# Mutating an antibody Fv against a Sphingobacterium DUF4377 protein

The antibody covers a largely polar patch on a DUF4377 domain-containing protein from Sphingobacterium. Short stretches of strand run through the patch, along with an asparagine-rich turn, a tyrosine-glycine turn and a loop rich in serine and glycine. Nothing here has been made or tested: all structures and binding effects are predictions.

Target sequence: MKRLLLAALIGTAALVSFSSCKKEYITQEVNVLDGTSYVFPVKSTEWIKEGNNTYRKDVAISDLDQRYYEDGHVSAAIIFDTSNDRYEAIPSELYGYQFSYNYSIGVVRIYANDVSGSTPVAPDNMKVKIVLTDASIGN

Starting Fv: VH: DVHLQESGPGLVKPSQSLSLTCYVTGYSITNENLLTWIRQFPGNKLEWMGYISYDGTTSYNPSLKNRISITRDTSKNQFFLKLNSVTAEDTASYYCAAIIFLEDYSEDYWGQGTTLTVSS VL: QIVLTQSPAIMSASPGEKVTLTCSASSTIGTRFLYWYQQKPGSSPKLWIYSTSNLESGVPARFSGSGSGTSYSLTISSLEAEDGASYFCHQTYESPRTFGGGTKLEIK

Predicted complex (target, then binder):
């Protein structure tokens, strides 16, 4: 009669309940940690120039709340409309730009520094993928 | 006028480290720029080695991975190249260069180069 | 990485001739990111043409640049003796930044 353990075994720890129906609590706790993915088109004209070679795009994400800000993580990647074969993770140097980002509650700020050596311009049209990842506090 | 000048030892033994200094005058390296090292081999082939940007971000040629370090000292208005574990294949003329970002254009400046020989 | 191929390695021409130097890229690059450098013996490279077709300040009007995709060229409409130099194409589209092998232009 180990079927109960298997529902929790989910609870591999052969734990608690080698027998009990506490699998529901365990399952529900696991299901609280999630990730949410957003993809935004960003036109070249939407960038704000911040100095001689730096451009910024603010991306509003209302789901970027205290939980994600304090305990979780924000990751970002880009793909140019003209080079549509893979997302490139940022921060990185891509296509004559240094890309970076930061975030606060409700907003992710993406920076593009034109390091090509040419007359500085905003990046071409792209999509930005932003992922909000939840996490348990480890300390 | 912006001026760049390389300085280094001229001769380095195999397996040692190569260290070069670029002296910058007529321009503050705290302004918006890329500070770059390029080398030219016998036979004239040019190789981009890497840069350090004005915010301290570095970018290196993967062919030099784990051997190269580019640093700067903004108080002295200088930047530096370190290349570890050199071999005879690192014998080249070494140039420092700067890309200076201005409101609507960029400027490109090179030092005169310094020859570095790796020989037993 | 993007390989830039310049052929021939050495080219000779007489003053007054039209000269075209070529640069072939191993993959497509944006025209913004293709550059030409001129280097005379004993001197460092000098930026000559930026973003495919724009002349650097002080470059004579007899020089022009063109190209797109994987094929680029530098043209001198009427060669002068002072144009004898090595010419390198350079790209900043993809890291590592790369140079072509150069074409040495000799004046007859």
């Amino acid at each position: 009669m180990k079927r109960l353990l298997l529902a929790a075994l989910i609870g591999t720890a052969a734990l608690v309940s080698f027998s009990s129906c506490k699998k529901e609590y365990i399952t529900q706790e696991v299901n609280v940690l999630d990730g949410t993915s957003y993809v935004f088109p960003v036109k070249s004209t939407e960038w704000i120039k911040e100095g001689n070679n730096t451009y910024r795009k603010d991306v509003a994400i209302s789901d970027l709340d205290q939980r994600y800000y304090e305990d979780g993580h924000v990751s970002a990647a880009i793909i140019f409309d003209t080079s549509n074969d893979r997302y490139e993770a940022i921060p990185s140097e891509l296509y004559g730009y240094q890309f970076s980002y930061n975030y606060s509650i409700g907003v992710v700020r993406i920076y593009a520094n034109d390091v090509s050596g040419s007359t500085p311009v905003a990046p071409d049209n792209m999509k930005v993928k932003i992922v909000l990842t939840d996490a348990s506090i480890g300390n | 006028d912006v001026h760049l000048q390389e300085s280094g030892p001229g001769l380095v033994k195999p397996s040692q480290s190569l260290s070069l200094t670029c002296y910058v005058t007529g321009y503050s390296i705290t302004n918006e720029n890329l500070l770059t090292w390029i080398r030219q081999f016998p036979g004239n082939k040019l190789e981009w080695m890497g840069y350090i940007s004005y915010d301290g971000t570095t970018s290196y040629n993967p062919s030099l991975k784990n051997r190269i370090s580019i640093t700067r000292d903004t108080s002295k208005n200088q930047f530096f190249l370190k290349l570890n574990s050199v071999t005879a294949e690192d014998t080249a003329s070494y140039y420092c260069a700067a890309i200076i970002f201005l409101e609507d254009y960029s400027e490109d400046y090179w030092g005169q180069g310094t020859t570095l020989t790796v020989s037993s | 990485q993007i390989v830039l191929t310049q052929s021939p390695a050495i080219m000779s021409a007489s003053p007054g001739e039209k000269v075209t130097l070529t640069c072939s890229a191993s993959s497509t690059i944006g025209t913004r990111f293709l550059y030409w450098y001129q280097q005379k013996p004993g001197s460092s490279p000098k930026l000559w043409i930026y973003s495919t077709s724009n002349l650097e300040s002080g470059v004579p009007a007899r020089f022009s640049g063109s190209g797109s995709g994987t094929s680029y060229s530098l043209t001198i409409s009427s060669l002068e003796a002072e144009d004898g130099a090595s010419y390198f194409c350079h790209q900043t589209y993809e890291s590592p930044r790369t140079f072509g092998g150069g074409t040495k232009l000799e004046i007859k």

Numbering is sequential along each chain. Antibody residues are marked VH or VL, and unmarked residues belong to the target. Each design is built on the incumbent, the best design so far, and compared with it.

## Design 1: VH D104→L

Our model estimates that VH D104→L leaves binding about the same. The aspartate, in CDR-H3, only grazes target K49 and T119, and leucine grazes just T119. This peripheral position seems to make little use of its charge. The incumbent stays.

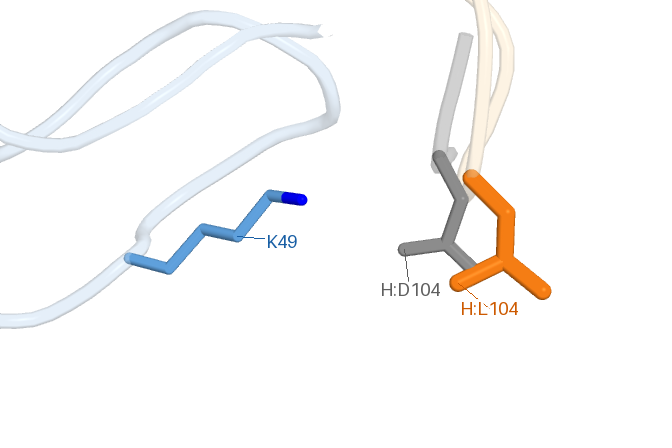
VH D104→L near target K49, with the old side chain gray, the new one orange and the target blue. Throughout, dashed lines are the polar contacts of just the one model drawn; the discussion ignores those that don't recur across predictions.

## Design 2: VH D104→Y / VL R32→L / VL Y93→L

This triple mutant versus the incumbent, in predicted binding: a large advantage to the incumbent. The variant has no reliable pose, so only the old contacts offer clues. VL R32 forms a salt bridge with target D114 and hydrogen-bonds along the S116–T119 loop, while VL Y93 lies against Y95. Leucine supplies neither charge nor an aromatic ring, but the mutations cannot be judged separately.

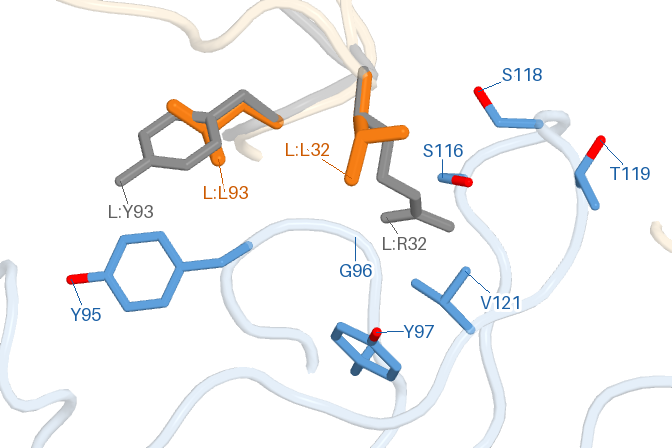
VL R32→L and VL Y93→L overlaid on the earlier pose, near target Y95, G96, S116 and T119.

## Design 3: VH Y54→W

VH Y54→W yields a binder predicted to grip the target more firmly than the incumbent. In CDR-H2, tyrosine's hydrogen bond to target T54 gives way to tryptophan packing against N53 and N113. The broader ring may suit these flat amide side chains. Nearby, VH S53 gains a hydrogen bond to Q98, although VH Y51 and VH I99 lose some packing. This becomes the incumbent.

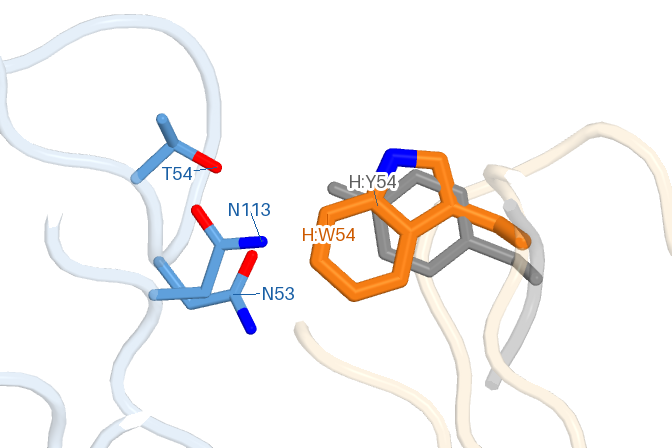
VH Y54→W beside target N53, T54 and N113.

## Design 4: VH S53→L / VH D55→K / VH F101→Y

Our model estimates that these three mutations together boost binding. VH L53 trades serine's hydrogen bond to target Q98 for packing on N113 and V115. VH K55 hydrogen-bonds to N113, which aspartate scarcely reached. In CDR-H3, VH Y101 keeps the backbone bond to N52, shifts its packing from V115 to P120 and bonds to the D114 backbone, presumably through its added hydroxyl. Any of these could contribute, and all three are carried forward.

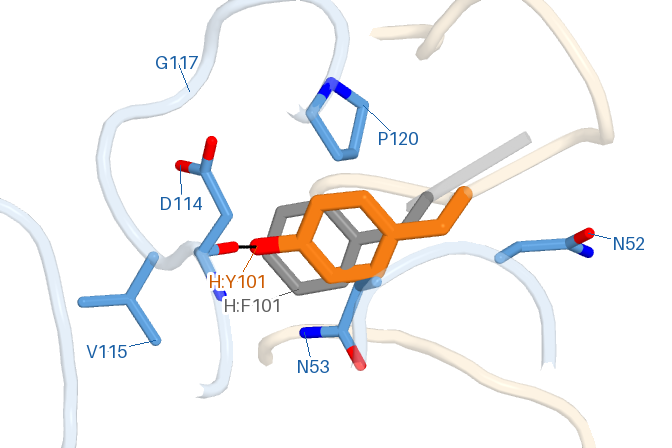
VH F101→Y among target N52, N53, D114, V115 and P120.

## Design 5: VL R97→H

Set against the incumbent, VL R97→H has the advantage in predicted binding. Arginine in CDR-L3 forms a salt bridge with target E93 and a hydrogen bond to the V115 backbone, whereas histidine has only a hydrogen bond to E93. The contacts do not explain the gain, though a compact side chain may be easier to accommodate. The mutation joins the incumbent.

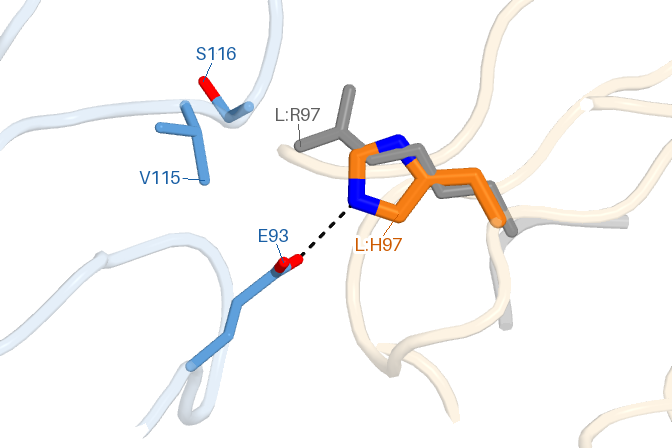
VL R97→H near target E93, V115 and S116.

## Design 6: VH L53→D / VH Y101→F / VL F33→P

The resulting binder is expected to grip much less firmly than the incumbent. VH D53 swaps packing on target N113 for a hydrogen bond to Q98. VH F101, lacking a hydroxyl, loses the bond to the D114 backbone and the contact with P120. VL P33 gives up phenylalanine's packing on Y95, G96 and S116, and proline could also distort CDR-L1. The cost cannot be assigned to any one change.

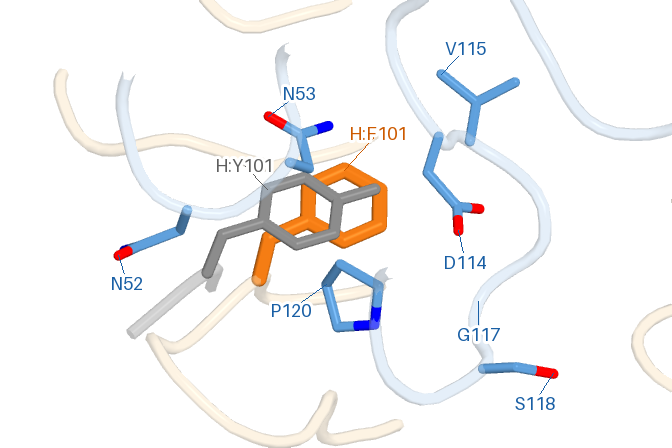
VH Y101→F among target N52, N53, D114, V115 and P120.

## Design 7: VH E32→N / VH T57→H / VH D104→Y

Our model estimates that this combination sharply diminishes binding. VH E32, in CDR-H1, hydrogen-bonds to the backbone of target N52 and N53. The shorter asparagine bonds to N53 but loses those backbone links. VH H57 drops threonine's packing on Q98, VH Y104 remains peripheral, and VH K55 loses its bonds to S100 and N113. The losses at VH 32 and VH 57 are both plausible causes.

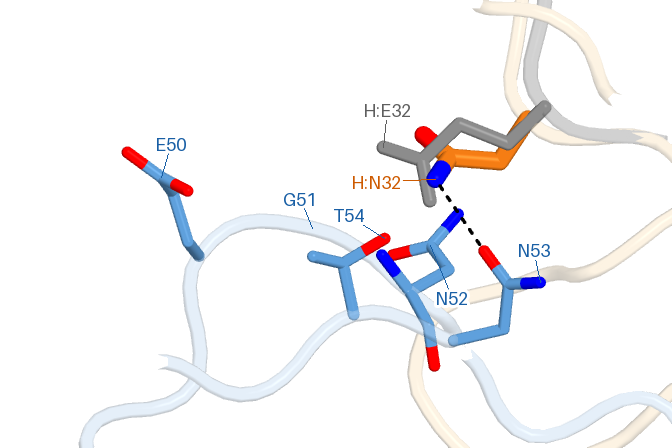
VH E32→N at the target turn containing G51, N52 and N53.

## Design 8: VH L102→N / VL Y35→H

This pair versus the incumbent, in predicted binding: roughly a tie. VH 102 merely brushes target N52 with either side chain. VL Y35 packs against G117 and hydrogen-bonds to S116 and S118, while histidine keeps only the bond to the S116 backbone. VH S106 shifts its own bond from G117 to S118, which might compensate. Neither mutation is kept.

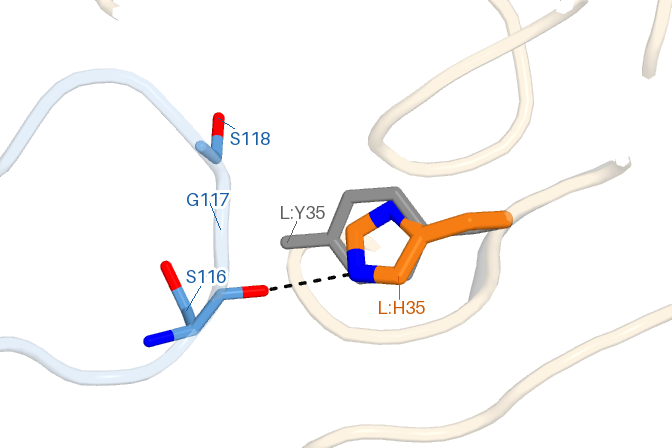
VL Y35→H beside target S116, G117 and S118.

## Design 9: VL R32→I

VL R32→I yields a binder with a far weaker predicted grip than the incumbent's. Arginine in CDR-L1 pairs with target D114, hydrogen-bonds to S116 and the T119 backbone, and packs against V121. Isoleucine makes only glancing contact with S118 and V121, and the pose shifts. The long, charged side chain appears to anchor this loop, which could also account for design 2.

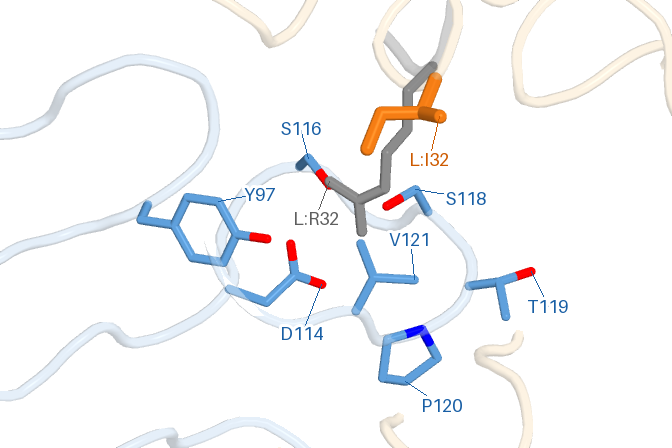
VL R32→I near target D114, S116, T119 and V121.

## Design 10: VL Y35→H

Our model estimates that VL Y35→H alone makes little difference to binding. Histidine again holds the target S116 backbone while giving up G117 and S118. Those extra tyrosine contacts seem dispensable, at least when another polar ring takes its place. The incumbent keeps tyrosine.

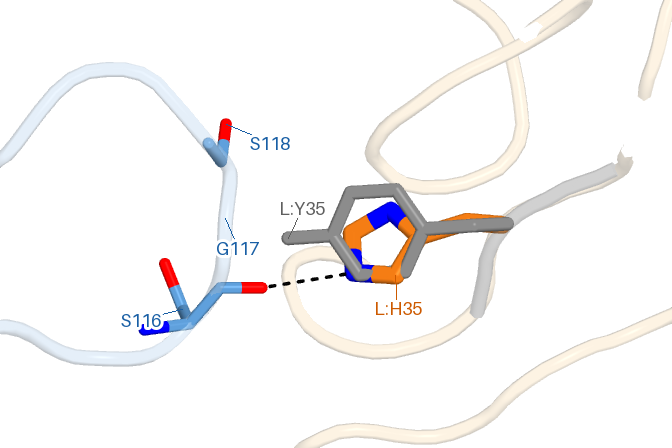
VL Y35→H on its own, facing target S116, G117 and S118.

## Design 11: VH I99→H / VH E103→D / VH S106→Y

Between this CDR-H3 variant and the incumbent, predicted binding strongly favors the incumbent. There, VH I99 rests on target G117, VH S106 bonds to the G117 backbone, and the VH E103 backbone bonds to K49. New rings might crowd the glycine loop, but the variant gives no trustworthy pose in which to check.

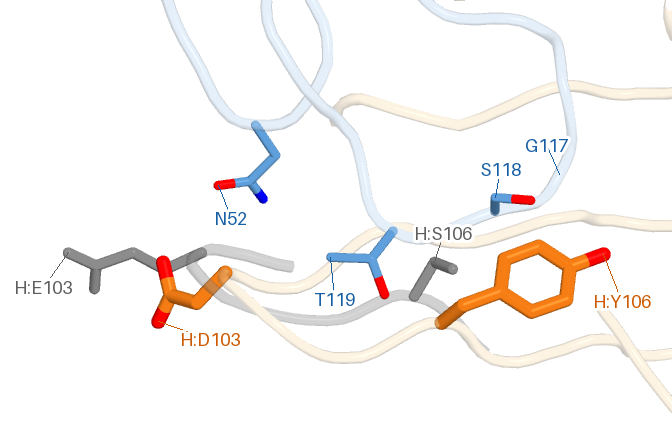
VH S106→Y and VH E103→D near target N52, G117, S118 and T119.

## Design 12: VL R32→L / VL S51→L

These leucines yield a binder predicted to hold the target far less firmly than the incumbent, with no dependable pose. They remove the groups behind VL R32's salt bridge to target D114 and VL S51's hydrogen bond to S118. Given design 9, losing arginine may be enough, so the role of VL S51 remains open.

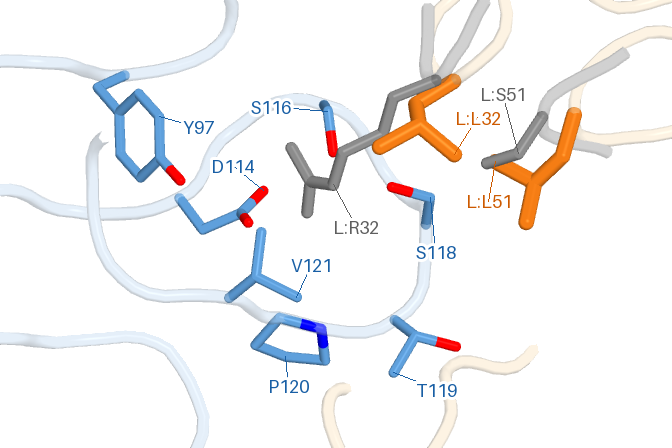
VL R32→L and VL S51→L near target D114, S116, S118 and T119.

## Design 13: VH E32→Y

Our model estimates that VH E32→Y greatly diminishes binding. Tyrosine still packs against target G51 and N52, but the hydrogen bonds to the N52 and N53 backbone disappear, as in design 7. VH Y51 also loses its bond to Q98, and VH K55 its bond to N113. The turn appears to favor a carboxylate that can accept bonds from its backbone amides.

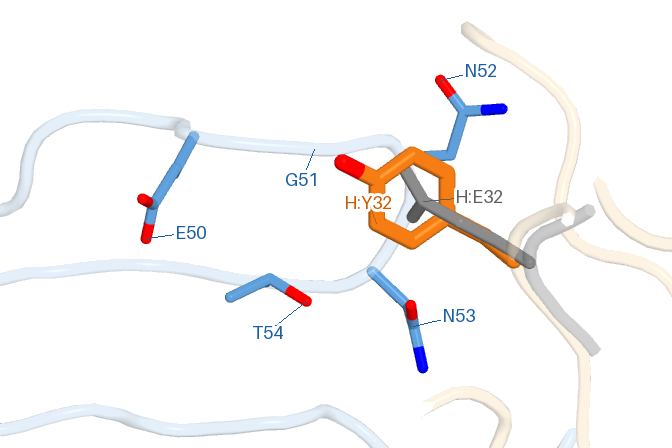
VH E32→Y against target G51, N52 and N53.

## Design 14: VH Y51→V / VH W54→T

This CDR-H2 pair versus the incumbent, in predicted binding: the incumbent leads by a wide margin. VH Y51 hydrogen-bonds to target E93 and Q98 and packs on V115, while VH W54 now bonds to N53. Small branched side chains probably cannot span those distances. No convincing pose emerges, and the two effects cannot be separated.

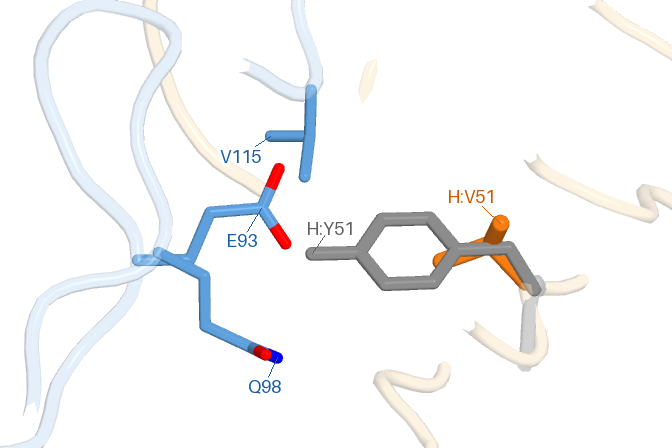
VH Y51→V near target E93, Q98 and V115.

## Design 15: VH Y101→K / VH L102→I / VL Y35→I

This variant is expected to grip much more loosely than the incumbent. VH K101 retains the backbone bond to target N52 and packing on P120, but loses packing on N52 and N53 and the bond to D114. VH I102 stays marginal. VL I35, unlike histidine, cannot hydrogen-bond through its side chain and hardly reaches S116. Either tyrosine's removal could be responsible.

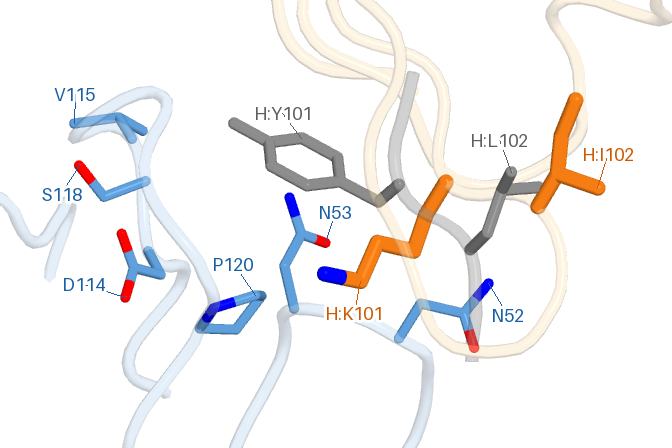
VH Y101→K and VH L102→I near target N52, N53, D114 and P120.

## Design 16: VH Y101→L

Our model estimates that VH Y101→L alone weakens binding substantially. Leucine preserves the backbone bond to target N52 and packing on N53, but loses P120 and the bond to the D114 backbone. Phenylalanine and lysine also miss that bond. Tyrosine seems suited to bridging the two target loops, with its ring against one and its hydroxyl reaching toward the other.

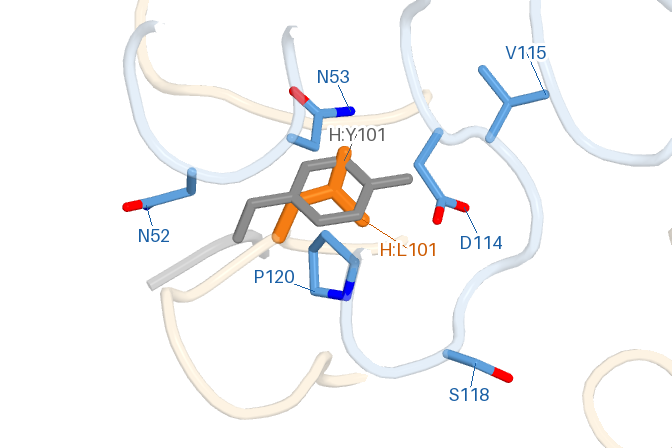
VH Y101→L among target N52, N53, D114 and P120.

## Design 17: VH S106→I / VL F33→N

Compared with the incumbent, this pair has the advantage in predicted binding. VH I106 exchanges serine's hydrogen bond to the target G117 backbone for packing against S118. VL N33 only skims Y95, G96 and S116, where phenylalanine packed, and VH L53 regains contact with V115. The new packing may help, but neither mutation is isolated and the contacts explain the gain only partly. Both are kept.

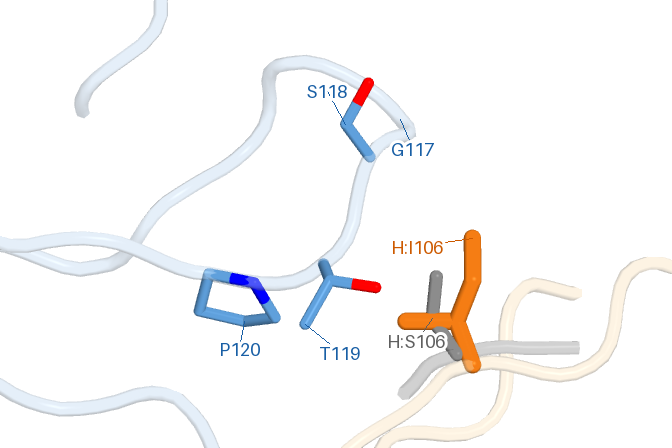
VH S106→I beside target G117, S118, T119 and P120.

## The resulting Fv

Design 17 is the overall best, with a confidently modelled interface and far stronger predicted binding than the start. It carries VH S53→L / Y54→W / D55→K / F101→Y / S106→I and VL F33→N / R97→H.

Final sequence: VH: DVHLQESGPGLVKPSQSLSLTCYVTGYSITNENLLTWIRQFPGNKLEWMGYILWKGTTSYNPSLKNRISITRDTSKNQFFLKLNSVTAEDTASYYCAAIIYLEDYIEDYWGQGTTLTVSS VL: QIVLTQSPAIMSASPGEKVTLTCSASSTIGTRNLYWYQQKPGSSPKLWIYSTSNLESGVPARFSGSGSGTSYSLTISSLEAEDGASYFCHQTYESPHTFGGGTKLEIK

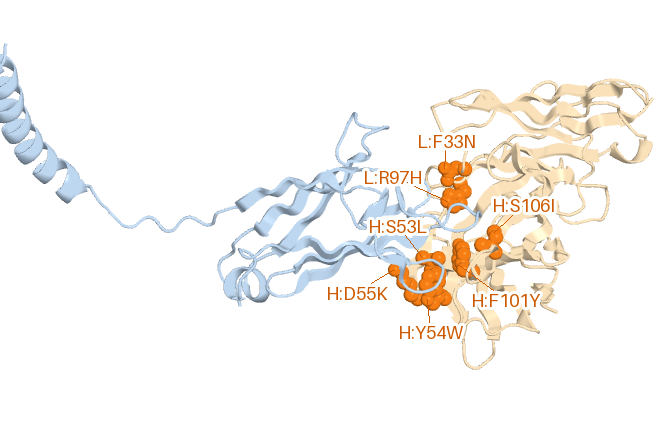
The final complex, with the target pale blue, the binder pale orange and the mutated side chains as orange spheres.

## What this target wants from a binder

The predictions most clearly favor three anchors: arginine at VL 32 for target D114 and the adjoining loop, glutamate at VH 32 for the N52–N53 backbone, and tyrosine at VH 101 between that turn and D114 and P120. Each suffers badly from a single replacement.

They also favor tryptophan at VH 54 against N53 and histidine at VL 97 beside E93. Leucine at VH 53, lysine at VH 55, isoleucine at VH 106 and asparagine at VL 33 are supported only in combination. VH Y51, facing E93, and VL Y93, against Y95, look worth preserving, though neither is changed alone. VL 35 accepts tyrosine or histidine, and the peripheral VH 102 and VH 104 tolerate some change.

The predictions argue against trading the anchors' polar bonds for hydrophobic bulk and, more tentatively, against shrinking both CDR-H2 aromatics or crowding G117 with rings. They do not reward every polar contact, however: the favored mutations at VH 54 and VL 97 each give one up.